# Mutational analysis of a nanobody against a Pseudomonas thioesterase

The target is a thioesterase from Pseudomonas.

Target sequence: MNIPLPNGRPYEKALVKSEWIDLYGHMNMAYYVMLLDDLGHRILEQFGLGKGYTLELNCGLFTVEANLKYLREVCAGDPLRVELTPLSFDEKRLVTQVELYHDEQNYLSATMRQTAVHVNLDTRKVCPFGDEGRQRLQRMMDAYTSKDFDLSSRVSSD

Starting nanobody sequence: EVQLVESGGGLVQPGRSLTLSCAASGFTISNAIGGWYRQAPGKQRELVAAILDDTTYYADSVKGRFTISRDNAKNSIYLQMNSLRPEDTALYYCAIRRISRTPFPDGDSGTYWGQGTQVTVSS

All structures and binding outcomes below are computed predictions, not measurements.

## CDR3 arginines and their neighbours

Round 1 introduces R97K and G107A into the binder (numbered sequentially, not by an antibody scheme). R97 hydrogen-bonds to target N58, rests against L121 and forms a salt bridge with D122, while G107 has no lasting contact. The pair is predicted to be neutral, so the starting sequence remains the working design. K97 keeps both polar interactions but loses the leucine contact, and A107 grazes target R124. A long, positive side chain may be what matters at 97.

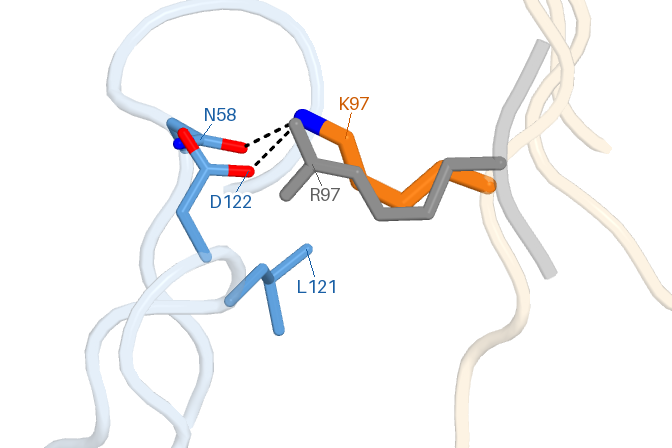
R97K beside target N58, L121 and D122, with the old side chain gray, the new one orange and target residues blue. The close-ups each come from a single predicted structure, whose polar contacts are dashed; the description keeps to bonds found in a majority of the models.

Round 2 pairs R97M, at the same arginine, with T111V, at a threonine that brushes target D122. The mutations are predicted to be deleterious and are dropped. The variant cannot be placed reliably on the target, possibly because methionine has the length but not the charge to pair with D122.

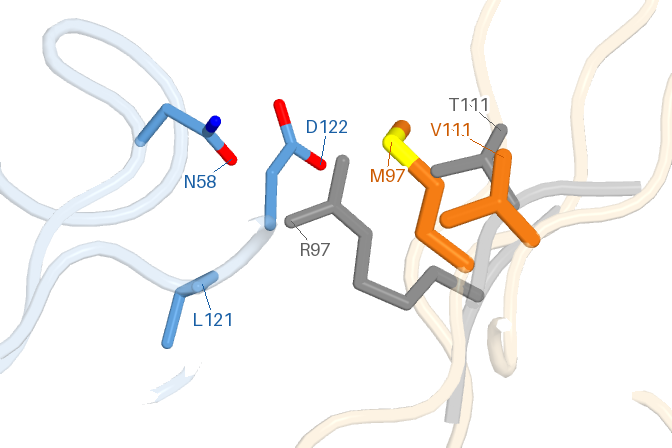
R97M and T111V, overlaid on the working design's pose, near target N58, L121 and D122.

Round 3 tests R101H and P105W. R101 forms a salt bridge with target D37 and lies against H41, whereas P105 has no consistent partner. The variant comes out behind in the prediction and is set aside. Its binding mode is uncertain, but a shorter, mostly uncharged histidine probably cannot sustain the bridge.

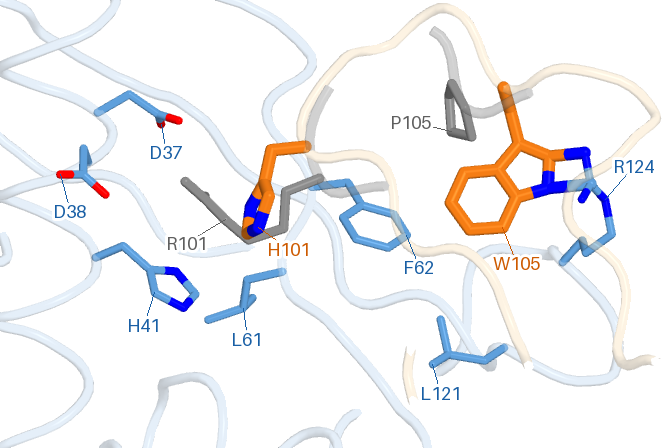
R101H and P105W with target D37, H41, F62 and R124.

## Contacts across the three CDRs

In round 4, Y57A removes a ring that leans on target L55 and E56, and S100R replaces a serine that skims target F62. These changes are expected to hurt and are not kept. No dependable pose emerges; lost packing on the target helix or crowding near F62 could be responsible.

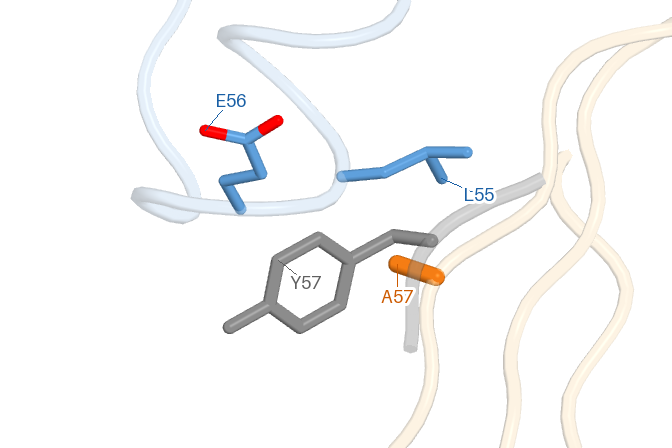
Y57A opposite target L55 and E56.

Round 5 combines R97H and R101Y, replacing the salt-bridge partners of target D122 and D37, respectively. The combination is predicted to be damaging and is discarded. The new contacts are unresolved, although neither ring is likely to replace a positive charge facing an aspartate.

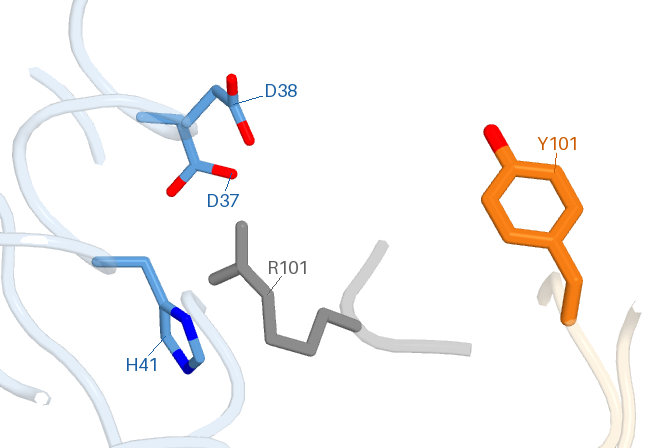
R101Y, overlaid on the working design's pose, near target D37, D38 and H41.

Round 6 makes I33R and S109F, where I33 sits against target L55 and S109 against target R124. The working design stays ahead in the prediction. The variant has no well-defined placement, perhaps because a charged arginine is a poor substitute for isoleucine beside a nonpolar leucine.

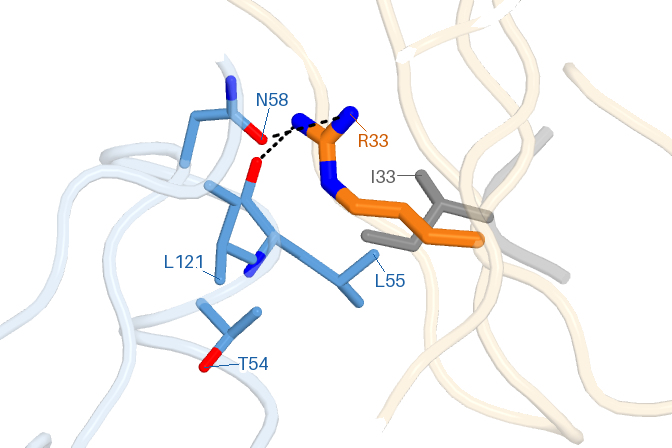
I33R with target T54, L55, N58 and L121.

Round 7 applies D53Y to the aspartate that bridges to target K51, and P103G to a proline lightly touching target T63. Predicted to be deleterious, the pair is left behind. The modelled complex is unreliable, but tyrosine removes a complementary charge and glycine may make CDR3 too flexible.

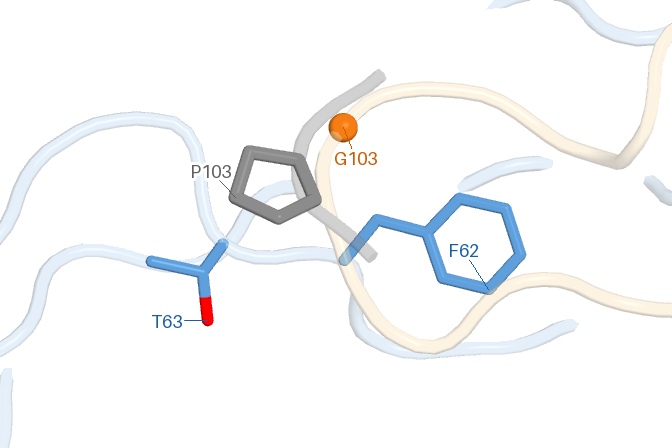
P103G next to target F62 and T63.

Round 8 introduces T55Y and S100W. Binder T55 rests on target K51 and L55, and S100 lies at the edge of target F62. Together the mutations are expected to hurt, and neither is retained. Without a trustworthy structure, crowding by the larger rings is only a plausible explanation.

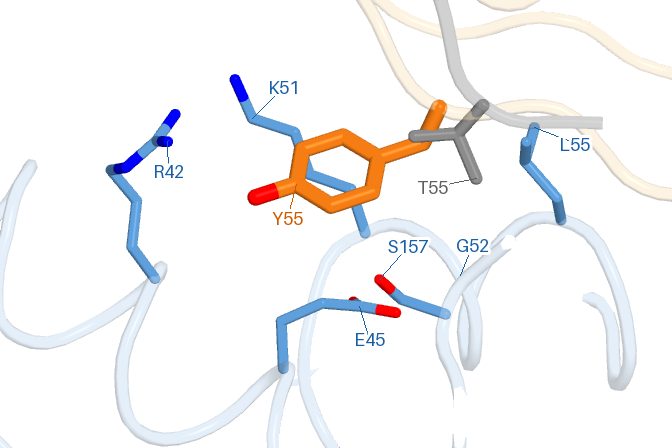
T55Y among target R42, E45, K51, G52 and L55.

Round 9 repeats I33R, now with S109P, again at the residues facing target L55 and R124. This variant also comes out behind in the prediction and is dropped. Its pose is uncertain. The shared arginine is a likely cause, though proline could also distort CDR3.

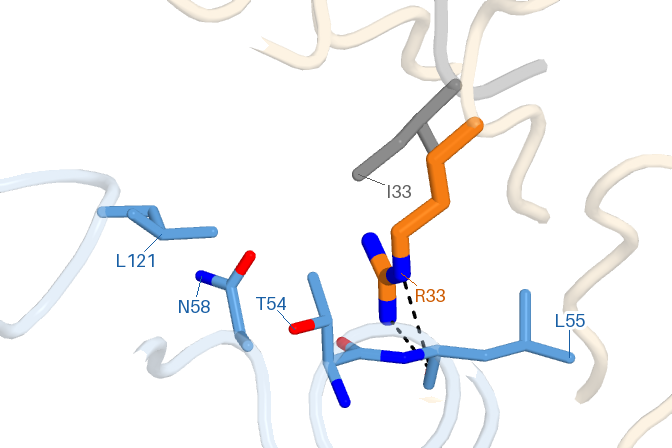
I33R near target T54, L55, N58 and L121.

In round 10, I33N alters the same contact with target L55, while D106W replaces an aspartate that just reaches target R124. The pair is predicted to be damaging and is not adopted. Contacts cannot be assigned, but polar asparagine presumably covers the leucine less well than isoleucine does.

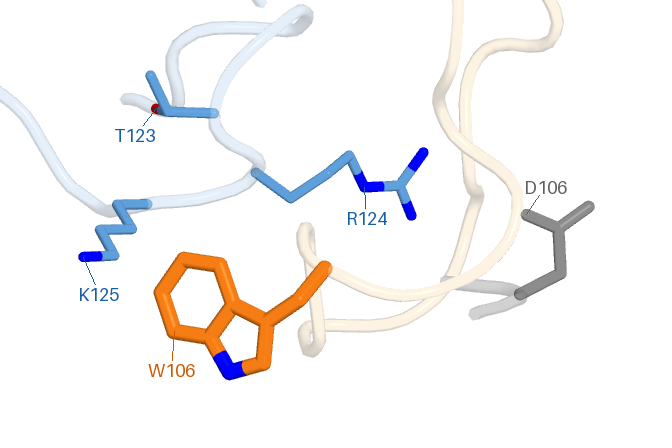
D106W, overlaid on the working design's pose, beside target T123, R124 and K125.

Round 11 combines L52I with D53Y. L52 nestles against target K51 and L55, next to the salt bridge from binder D53 to K51. The changes are expected to hurt, leaving the working design as it is. No clear binding mode is found; the lost charge pair and the earlier branching of isoleucine may both contribute.

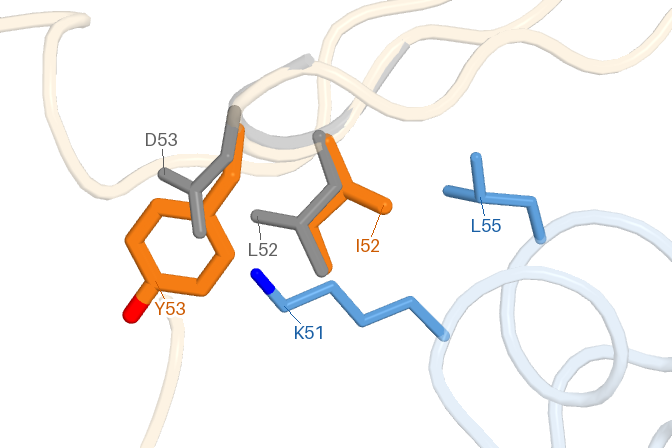
L52I and D53Y, overlaid on the working design's pose, with target K51 and L55.

Round 12 joins D53Y to R101S, replacing the charged partners of target K51 and D37. The variant is predicted to be deleterious and is discarded. It finds no settled position, which would fit the loss of electrostatic anchors in both CDR2 and CDR3.

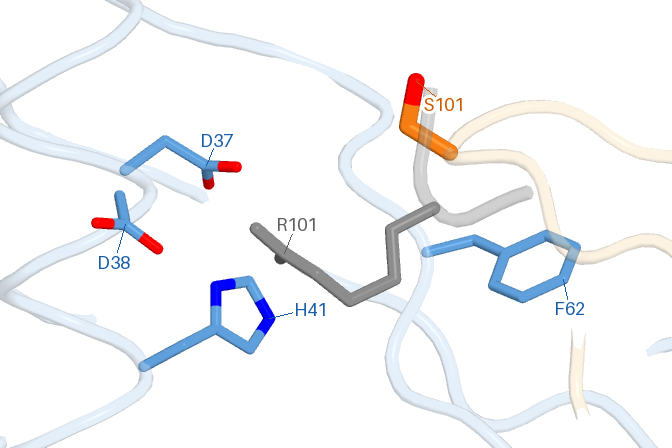
R101S with target D37, D38, H41 and F62.

Round 13 tests I33F and L52M. Both original residues contact target L55, and L52 also meets target K51. The prediction puts this pair behind, so it is not carried forward. Its geometry is unresolved. Since both replacements are hydrophobic, side-chain shape probably matters here as well as nonpolar character.

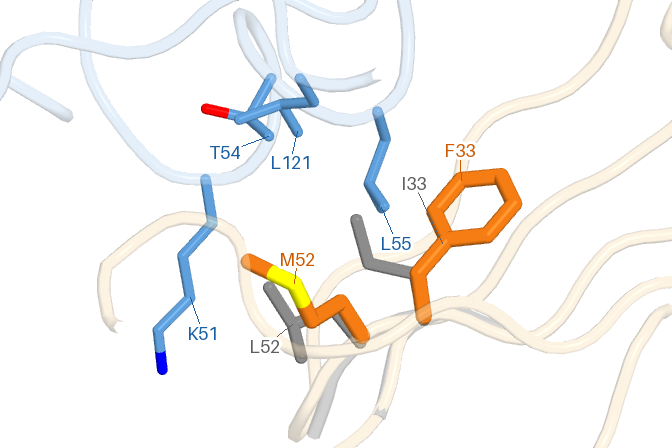
I33F and L52M, overlaid on the working design's pose, near target K51, T54, L55 and L121.

## The target's strands and the helix around L55

Round 14 introduces A50R, at an alanine touching target L55, and P103Y, at the proline that grazes target T63. The pair is predicted to be strongly beneficial and becomes the working design.

R50 lies along target L55 and N58 and hydrogen-bonds to the L55 backbone. Y103 settles among target F62, V64, V117, V119 and V126, makes a main-chain hydrogen bond with T63, and bonds to the backbone of R124. Binder R101 also gains a backbone hydrogen bond to target T63. The ring probably buries a hydrophobic patch that proline leaves uncovered, while backbone pairing holds CDR3 against the strand. This round alone cannot divide the credit between the mutations.

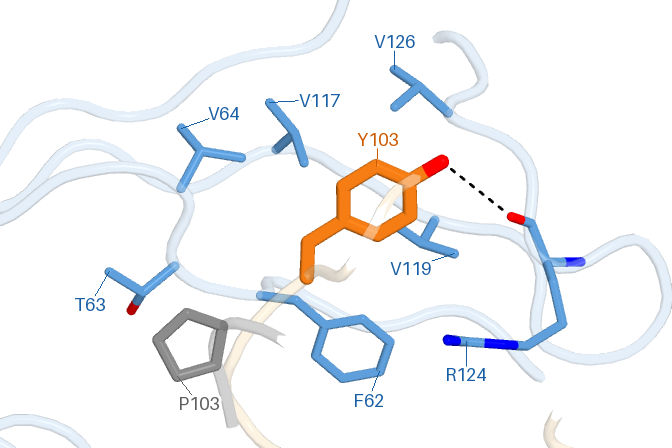
P103Y with target F62, T63, V64, V117, V119, R124 and V126.

Round 15 combines R97K, at the contact with target N58, L121 and D122, with Y103P, which takes the ring out of the hydrophobic patch. The result is predicted to be severely damaging, and R97 and Y103 are retained. K97 preserves the arginine's contacts, but P103 only rests on target T63. Because lysine appears tolerated in round 1, loss of the tyrosine is the likelier cause, and R50 does not seem to compensate.

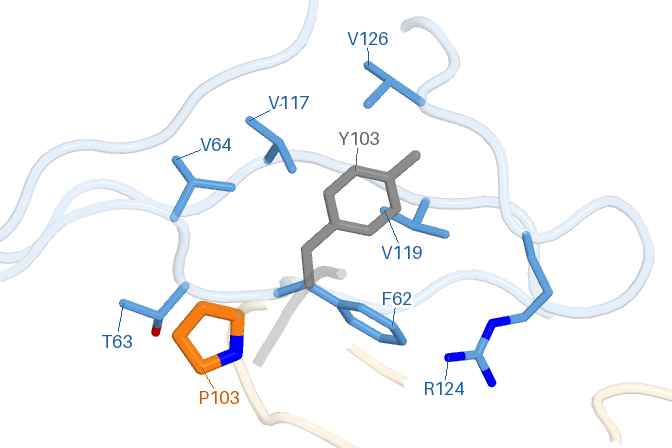
Y103P facing target F62, T63, V64, V117, V119 and V126.

Round 16 makes I51L and Y57R. I51 has only marginal contact with target L55, whereas Y57 lies across target L55 and E56. The mutations are expected to hurt and are dropped. L51 and R57 keep the same partners, and binder D54 even gains a salt bridge to target K51, so the contacts do not explain the decline.

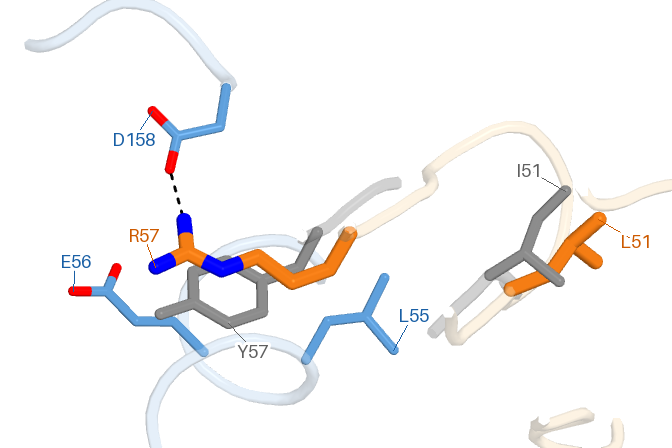
I51L and Y57R with target L55, E56 and D158.

Round 17 tests R50A and Y103F, changing the arginine on target L55 and N58 and the tyrosine in the hydrophobic patch. The variant comes out behind in the prediction, and the working design stands. A50 still touches target L55 but loses the hydrogen bond and the N58 contact. F103 keeps the hydrophobic contacts and the pairing with target T63, losing only the bond to R124. Either mutation could account for the decline, but its smaller size than in round 15 suggests that the ring supplies much of the benefit.

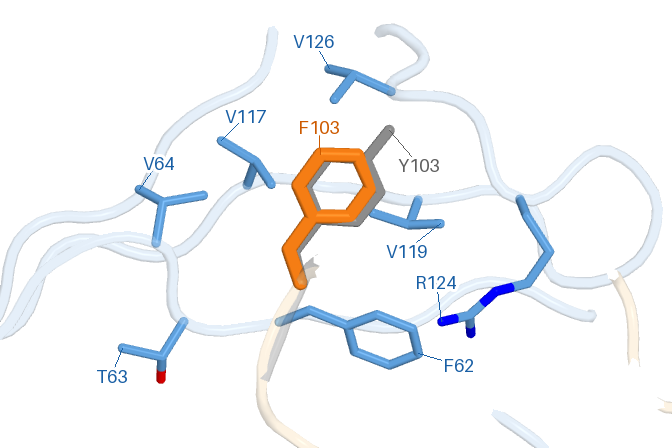
Y103F among target F62, V64, V117, V119, R124 and V126.

## The target loop around D122

Round 18 pairs G107A with S109N. In the working design, G107 has no stable contact and S109 only brushes target R124. The pair is predicted to be advantageous and is kept. N109 rests against target D122 and hydrogen-bonds to its backbone, while A107 merely skims R124. The longer reach of the asparagine amide is the likelier source of the gain, since G107A is also part of the neutral pair in round 1, but neither mutation is tested alone.

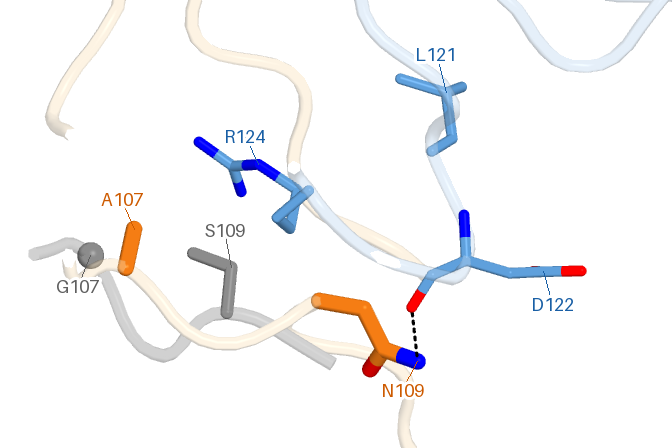
G107A and S109N beside target L121, D122 and R124.

## The whole interface

The best design carries A50R, P103Y, G107A and S109N and comes out far ahead of the starting nanobody in the prediction. In its confidently modelled interface, binder D108 makes a backbone hydrogen bond to target R124, and the bond from Y103 to R124 is no longer seen.

Final nanobody sequence: EVQLVESGGGLVQPGRSLTLSCAASGFTISNAIGGWYRQAPGKQRELVARILDDTTYYADSVKGRFTISRDNAKNSIYLQMNSLRPEDTALYYCAIRRISRTYFPDADNGTYWGQGTQVTVSS

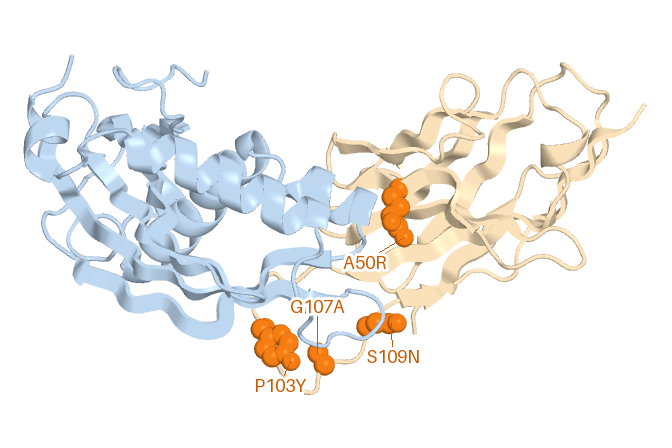
The final complex, with the target pale blue, the binder pale orange and the side chains that differ from the start as orange spheres.

The predictions favor an aromatic residue at binder position 103, covering target F62, V64, V117, V119 and V126, with the CDR3 backbone paired to T63. Around it they favor complementary charges: arginine or perhaps lysine at 97 for target D122, arginine at 101 for target D37, and aspartate at 53 for target K51. Binder I33, L52, T55 and Y57 enclose target L55, and side chains able to hydrogen-bond to the target backbone appear useful at 50 (arginine) and 109 (asparagine).

The predictions disfavor removing the ring at 103, neutralizing the salt bridges, replacing Y57 with alanine or arginine, and putting polar residues at 33 or differently shaped ones at 33, 52 and 55. Because the mutations come in pairs, these preferences for single positions remain inferences.